# Designing a minibinder against a Spo0A homolog

The target is a stage 0 sporulation protein A homolog from Eubacteriales, possibly a single domain of the full protein.

Target sequence: MKRILIVDDSPDFLDALSYILKKHYEVTTAGGVAEAKAGLLTSAFDVICSDYYMADGTGLDLLEFCKQEKISVSFILMSATWEQHIVIEAKLYGAVFVEKTDSDLLSVIRENAD

The starting design is a 65-residue minibinder with two helices.

Starting sequence: SSELLEDIREVQRMYERFLERFEAGRARFAFSGSGSAASMAQELEQMTRLFRNLIRYYERELARQ

A model of the two together, with the target as the first chain:
């Protein structure tokens, strides 16, 4: 079973998304950048799905961390809004971008996990 | 398909709990942190769209059965 890390500082978003994904995947959640980094150092994941703006940093911080630590993971960068700089940053790091309110959010996650 | 119906109900309950917490937060701290009326309205709209999309996901799965 594929392992997914979901990173977002909204507990309601984490609960809702993990509820759906747990039917098909082993899901771990993190409430921010620091917690996500700790999880990445102690466990292996197939996919990380991270919000961009968080109270203690950004999804770009996590992308850079994965590159610096040579952590091999499929990275999905989420944002509440479409912003050109976020899309460009995702492309530069080989990450997939998706809006959190996109009706295809779940399809994007599953395509990158399967 | 009773499992999918229960999933829809659970996501609906999650949305209701979000609304309760959101309203309580708005009533207590109209400007807490970076909170402005516009920022709070945007958050409500975004989370409402998220929950709607999750429910529609299950509804599509149910229709396929």
């Amino acid at each position: 079973m594929k392992r997914i890390l979901i990173v977002d500082d909204s507990p309601d978003f984490l609960d809702a998304l993990s509820y759906i994904l747990k039917k098909h995947y082993e899901v771990t959640t993190a409430g921010g950048v620091a917690e996500a980094k700790a999880g990445l150092l102690t466990s292996a994941f197939d996919v990380i799905c991270s919000d961009y703006y968080m109270a203690d940093g950004t999804g770009l911080d996590l992308l850079e961390f994965c590159k610096q630590e040579k952590i091999s993971v499929s990275f999905i960068l989420m944002s509440a809004t479409w912003e050109q700089h976020i899309v460009i940053e995702a492309k530069l790091y080989g990450a997939v971008f998706v809006e959190k309110t996109d009706s295809d959010l779940l399809s994007v996650i599953r395509e990158n996990a399967d | 398909s009773s499992e999918l119906l229960e999933d829809i109900r659970e996501v609906q309950r999650m949305y209701e709990r979000f609304l309760e917490r959101f309203e309580a937060g708005r009533a207590r701290f109209a400007f807490s942190g970076s909170g402005s009326a516009a920022s709070m309205a945007q958050e409500l709209e975004q989370m409402t769209r998220l929950f709607r999309n999750l429910i529609r996901y299950y509804e599509r799965e149910l229709a396929r059965q």

The site on the target includes a helical stretch from D12 to H24, the helical residues L105, L106 and R110, and nearby loops, notably K100 to S103. Each step makes substitutions in the binder and compares the variant with the running best. Every structure and binding outcome here comes from computation, not experiment.

## Step 1: M14N, Q46L and Y58V

In the binder's first helix, M14 rests against target D15, A16 and Y19. In its second, Q46 meets target T101, and Y58 covers target I20 and K23.

The variant is predicted to bind far less avidly than the running best. No reliable bound arrangement emerges. Shortening two large interface side chains may remove needed surface, but the three effects cannot be separated.

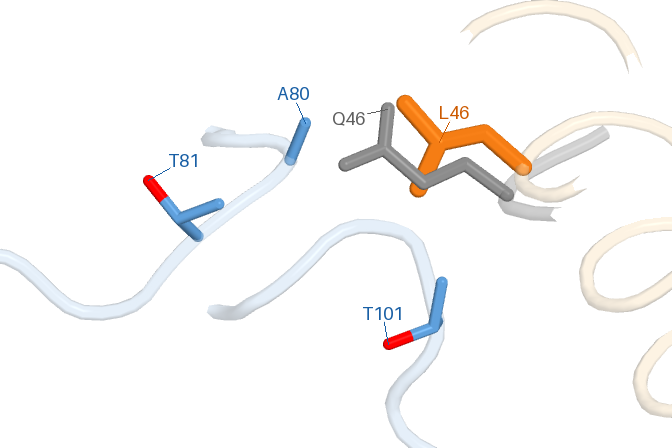
Q46L near target A80, T81 and T101, with the old side chain gray, the new one orange and target residues blue. The close-ups each come from a single predicted structure, whose polar contacts are dashed; the text counts only contacts that most of the models share.

## Step 2: M14P, M47L and L54F

M14 lies against target D15, A16 and Y19. On the second helix, M47 touches target D12, while L54 sits among target A16, I20 and L106.

My read is a probable large loss in affinity. The model cannot place the binder with confidence. Proline lacks a backbone NH and tends to break helices, making M14P a suspect, though it is not tested alone.

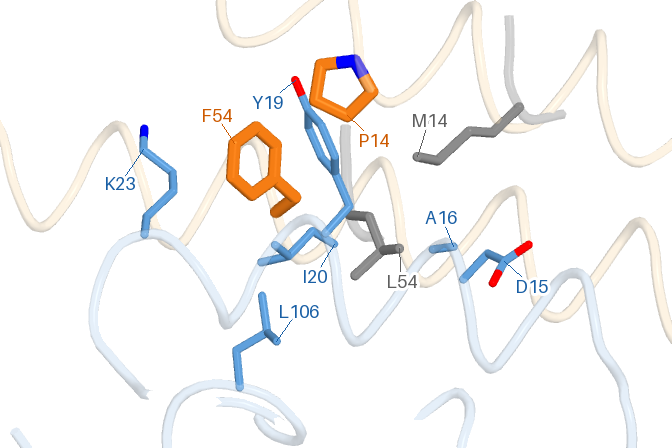
L54F and M14P with target D15, A16, Y19, I20, K23 and L106.

## Step 3: Y58T

This step changes only Y58, whose ring lies over target I20 and K23.

I'd call Y58T a heavy loser for predicted binding, and its docking becomes uncertain. Threonine is short, branches at the beta carbon and favors helices poorly. It presumably cannot replace a broad ring against isoleucine and the hydrocarbon stem of lysine.

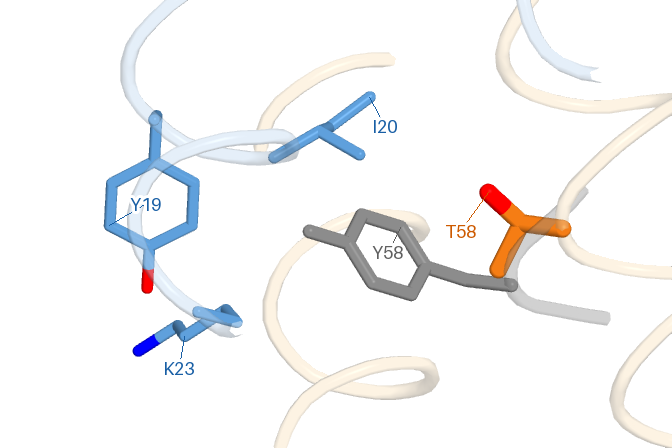
Y58T beside target Y19, I20 and K23.

## Step 4: E6L and F18Q

Both positions are on the first helix. E6 only grazes target Y19, whereas F18 leans against target D12.

The pair seems strongly unfavorable to predicted binding, and leaves no dependable model of the complex. Losing the F18 ring could disturb the interface or the binder's own packing, although E6L may contribute.

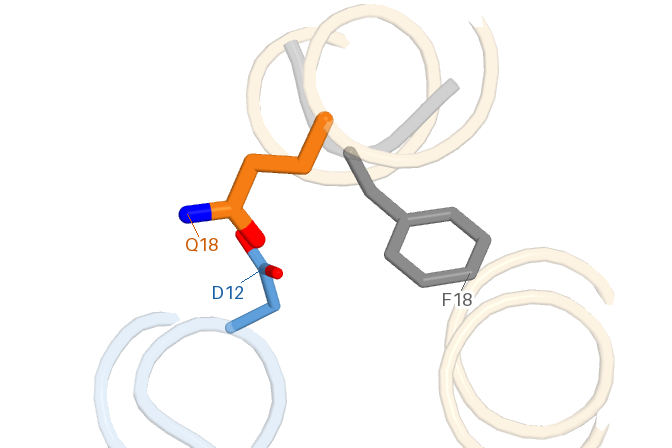
F18Q near target D12, with the variant laid onto the earlier design's pose.

## Step 5: R21G

R21, on the first helix, forms a salt bridge with target D12.

R21G presumably makes the binder inferior to the running best in predicted binding. Glycine keeps no steady contact with the target. The lost charge pair is the likely cost, perhaps compounded by glycine's tendency to loosen a helix.

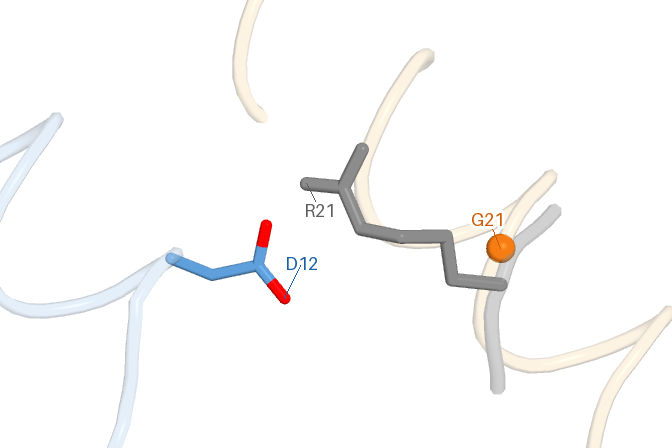
R21G opposite target D12.

## Step 6: L54F

L54 points into the nonpolar patch formed by target A16, I20 and L106.

The L54F variant is predicted to bind much more avidly, and it becomes the running best. Phenylalanine keeps those contacts and also reaches target L17 and L105, apparently filling space that leucine leaves open. Step 2 included this substitution too, so its loss probably came from M14P, M47L or both.

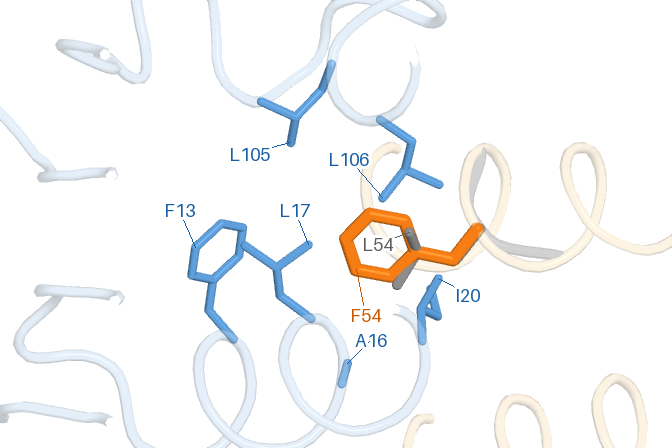
L54F among target F13, A16, L17, I20, L105 and L106.

## Step 7: E6D and F54I

E6 sits at the interface's edge near target Y19. F54 contacts target A16, L17, I20, L105 and L106.

Here I read a probable loss in affinity. D6 has no steady partner, and I54 retains only target A16 and I20. Binder Q46 and L50 pick up target K100 and A16, respectively, but binder E3 loses a salt bridge to target K23, and binder N53 its hydrogen bond to the target's T101 backbone. Isoleucine may underfill the patch and let the binder shift.

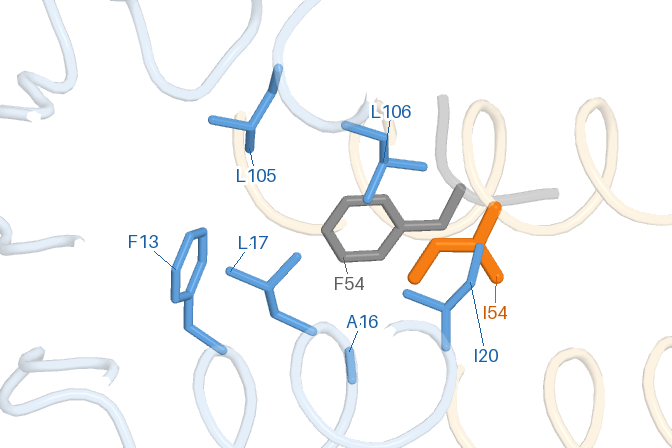
F54I among target F13, A16, L17, I20, L105 and L106.

## Step 8: F29A, A30V and F51Y

F29, in the first helix, and A30, in the loop, make no steady target contact. F51, in the second helix, touches target A16.

I'd call this set neutral for predicted binding, so the running best stands. Y51 still meets A16, and the other two positions remain off the interface. The added hydroxyl appears to be tolerated.

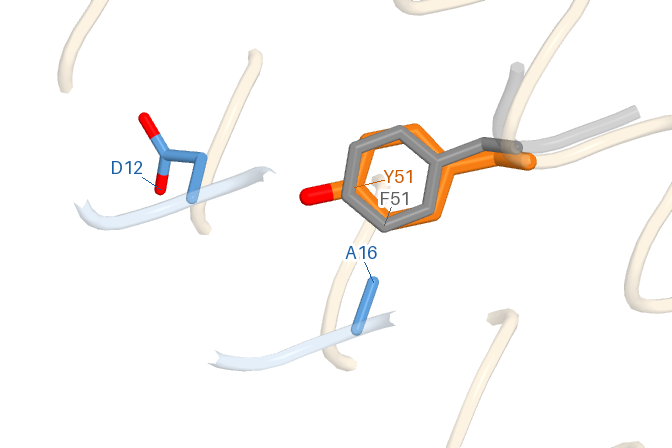
F51Y near target D12 and A16.

## Step 9: E10R, R21L and N53Y

E10 rests against target Y19, and R21 pairs with target D12. N53 hydrogen-bonds to the backbone of target T101 and touches target S103.

The combination seems highly unfavorable to predicted binding, with no trustworthy placement on the target. It removes the salt-bridging arginine, reverses a charge and puts a bulky ring beside the target's loop. Any of these could matter.

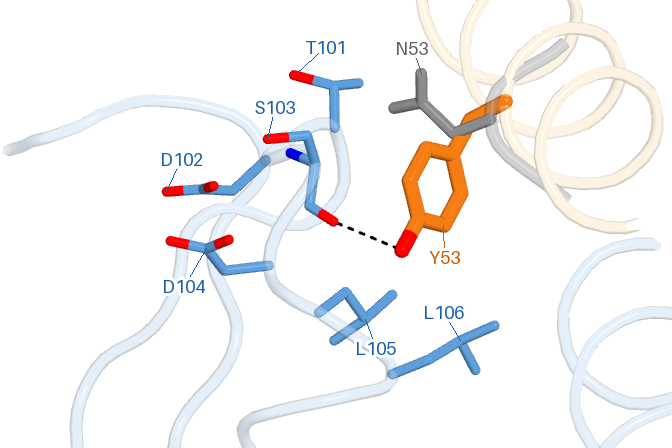
N53Y beside target residues T101 through L106.

## Step 10: F54L and R64A

F54 occupies the patch from target A16, L17 and I20 to L105 and L106. R64, near the binder's C terminus, has no steady partner on the target.

These substitutions presumably leave predicted binding inferior to that of the running best. A64 stays off the interface, while L54 gives up target L17 and L105. This mirrors step 6 and supports the value of the ring's reach.

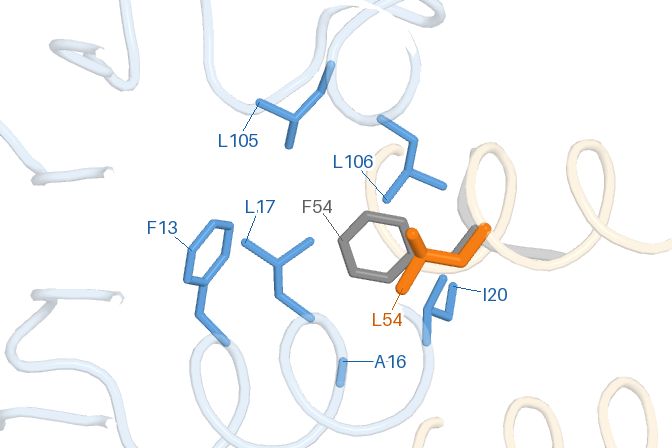
F54L among target F13, A16, L17, I20, L105 and L106.

## Step 11: R49Q

R49, on the second helix, lies against target T101.

The R49Q variant is likely to bind about as well as the running best, and is not carried forward. Glutamine preserves that contact, though binder Q46 loses its own with T101. Arginine's charge appears unnecessary beside this uncharged residue.

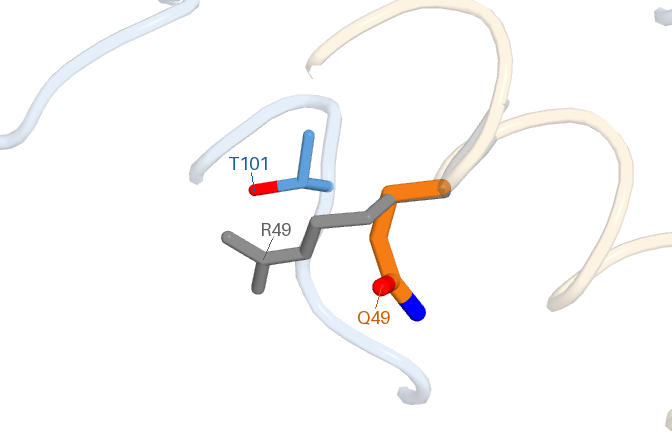
R49Q next to target T101.

## Step 12: D7Y, M47K and Y57F

D7 lies against target Y19, hydrogen-bonds to it and forms a salt bridge with target K23. M47 touches target D12 and F13. Y57 covers target I20 and L106 and hydrogen-bonds to target R110.

My read is probably a steep drop in affinity. The bound geometry is unresolved. Losing D7's carboxylate, losing Y57's hydroxyl and placing a charge near target F13 are all plausible causes.

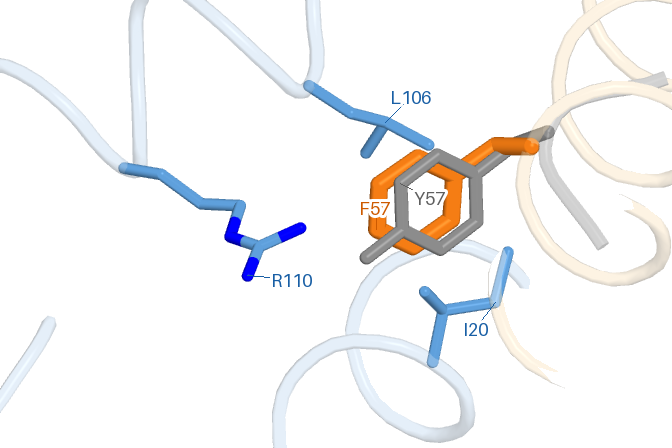
Y57F with target I20, L106 and R110.

## Step 13: L4A, R49W and F54N

L4, early in the first helix, has no steady target contact. R49 meets target T101, and F54 fills the nonpolar patch around target I20 and L106.

I'd call this trio a major loser for predicted binding. No convincing complex results. A small, polar asparagine is a poor match for that patch, which fits the earlier results at position 54, though its companions may add to the loss.

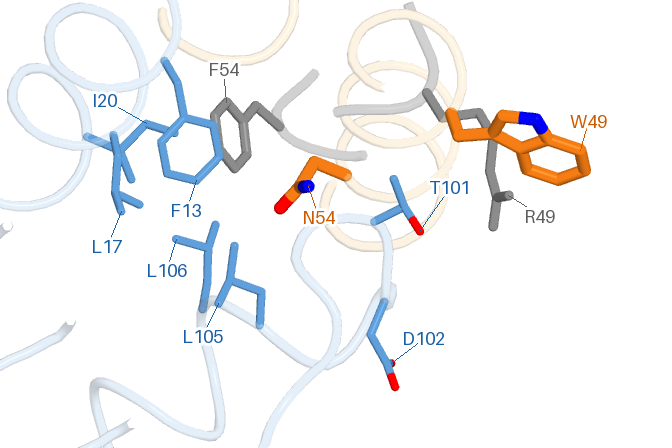
F54N and R49W with target F13, L17, I20, T101, D102, L105 and L106.

## Step 14: F18H and Y58F

F18 leans against target D12, and Y58 contacts target I20 in the running best.

Together the substitutions seem very unfavorable to predicted binding, and the binder's position becomes uncertain. As in step 4, a more polar residue at position 18 accompanies a large loss, but the missing hydroxyl at position 58 cannot be excluded here.

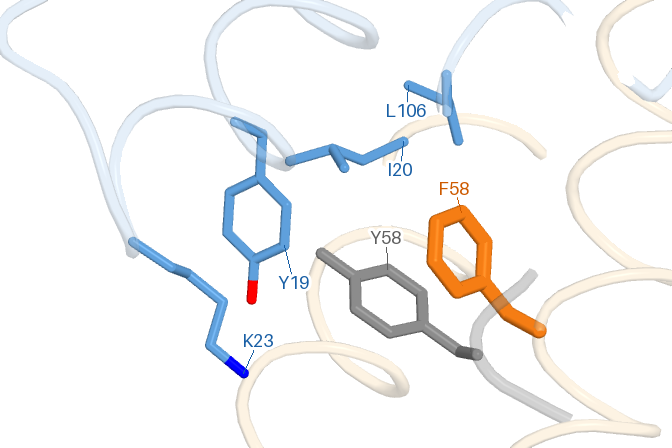
Y58F near target Y19, I20, K23 and L106, with the variant laid onto the earlier design's pose.

## Step 15: L50Q and F51Y

L50 sits between target F13 and the loop residues K100 and T101. Its neighbor F51 touches target A16.

This pair presumably makes the binder superior in predicted binding, and both substitutions enter the running best. Q50 keeps leucine's partners, while Y51 only brushes target D12 and A16. Binder F54 trades target L105 for F13, binder M14 loses target D15, and binder Q46 loses target T101. These contacts do not explain the gain, and neither substitution is isolated.

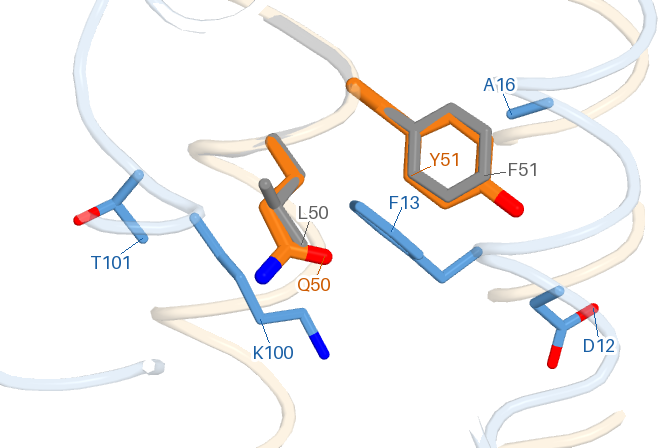
L50Q and F51Y with target D12, F13, A16, K100 and T101.

## Step 16: V11M

V11, on the first helix, rests against target Y19.

The V11M variant is expected to bind far less avidly than the running best. The model finds no secure way to dock it. The longer methionine may crowd a spot where the binder and target helices approach closely.

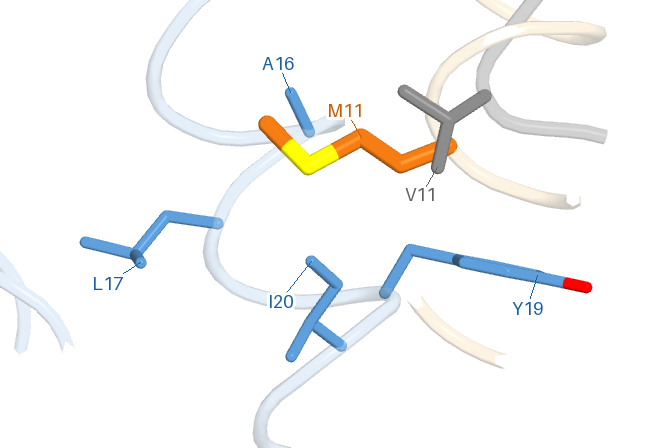
V11M near target A16, L17, Y19 and I20.

## Step 17: I8V

I8 lies in the first helix without any steady target contact.

I read I8V as a probable loss in affinity. Valine also stays off the target, and binder M14 regains target D15. The contacts do not account for the loss, though a change in the binder's internal packing might.

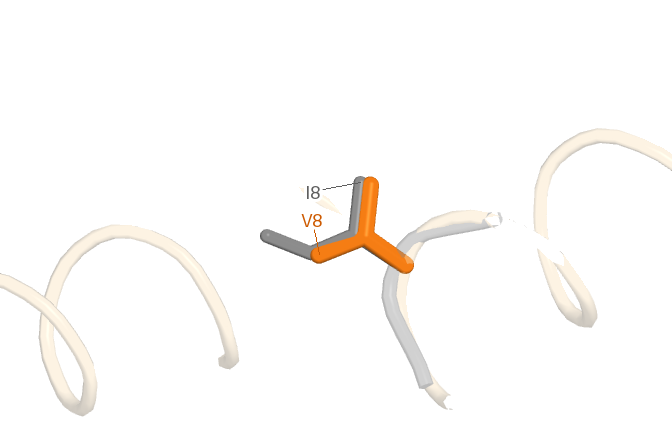
I8V, with no target residue close enough to be drawn.

## Step 18: S36Q, R49Q and Q50I

All three lie on the second helix. S36 has no steady target contact, R49 touches target T101, and Q50 meets target F13, K100 and T101.

I'd call this set a winner for predicted binding, and all three pass into the running best. Q36 remains off the interface, while Q49 and I50 keep their predecessors' partners. Contacts return between binder Q46 and target T101, binder M47 and target F13, and binder M14 and target D15, though F54 loses target F13.

R49Q alone was neutral in step 11, which points toward the other two. Isoleucine may fit snugly against F13, or glutamine may stabilize the helix at position 36. Since glutamine also served at position 50, polarity alone is unlikely to be the explanation.

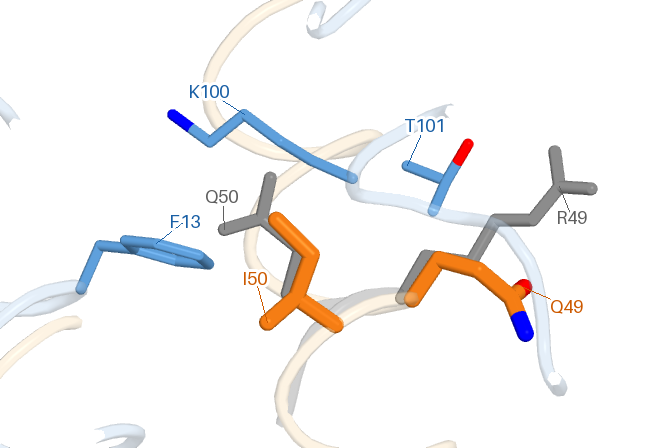
Q50I and R49Q with target F13, K100 and T101.

## Step 19: E23R and Y58F

The binder's E23, in the first helix, makes no steady target contact. Y58 lies against target Y19, I20 and K23.

The pair seems inconsequential for predicted binding, so the running best stands. R23 stays off the interface, and F58 keeps the same partners. The ring apparently matters more than its hydroxyl, which shifts suspicion for step 14 toward F18H, although the background differs.

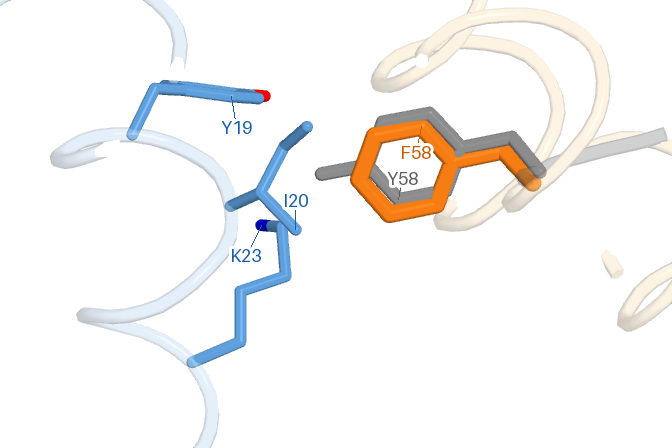
Y58F beside target Y19, I20 and K23.

## What this target wants from a binder

The overall best is the design from step 18, which differs from the start by S36Q, R49Q, L50I, F51Y and L54F. Its interface is modelled with confidence, and it is predicted to bind far better than the starting design.

Final sequence: SSELLEDIREVQRMYERFLERFEAGRARFAFSGSGQAASMAQELEQMTQIYRNFIRYYERELARQ

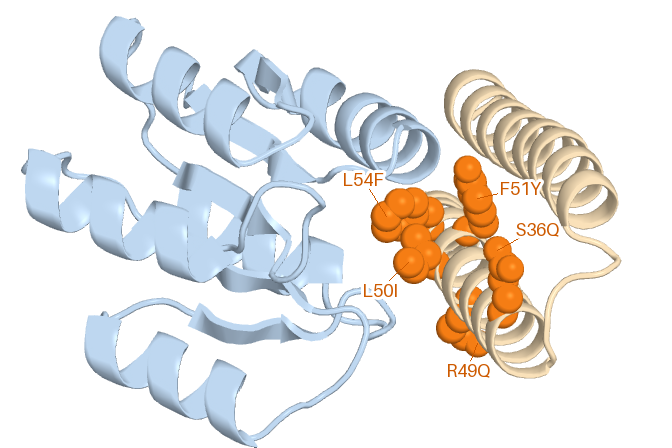
The final complex, with the target pale blue, the binder pale orange and side chains that differ from the start as orange spheres.

The predictions most clearly favor phenylalanine at binder position 54, reaching across target A16, L17, I20, L105 and L106. They also favor an aromatic ring at 58, over target I20 and K23, and arginine at 21, paired with target D12. Facing the target's K100 and T101, isoleucine at 50 belongs to the best combination, while 49 accepts arginine or glutamine.

The modelled interface also uses binder M14 against target D15, A16 and Y19, and binder F18 against target D12. Polar links join binder D7 to target Y19 and K23, binder N53 to the target's T101 backbone, and binder Y57 to target R110. Keeping these is prudent, although they were only changed alongside other positions.

The predictions argue against smaller or polar residues at 54, short branched ones at 58, glycine at 21, methionine in place of the compact V11 and, less certainly, polar residues at 18 or proline at 14. Even positions off the interface deserve care, since trimming I8 to valine lowers predicted binding.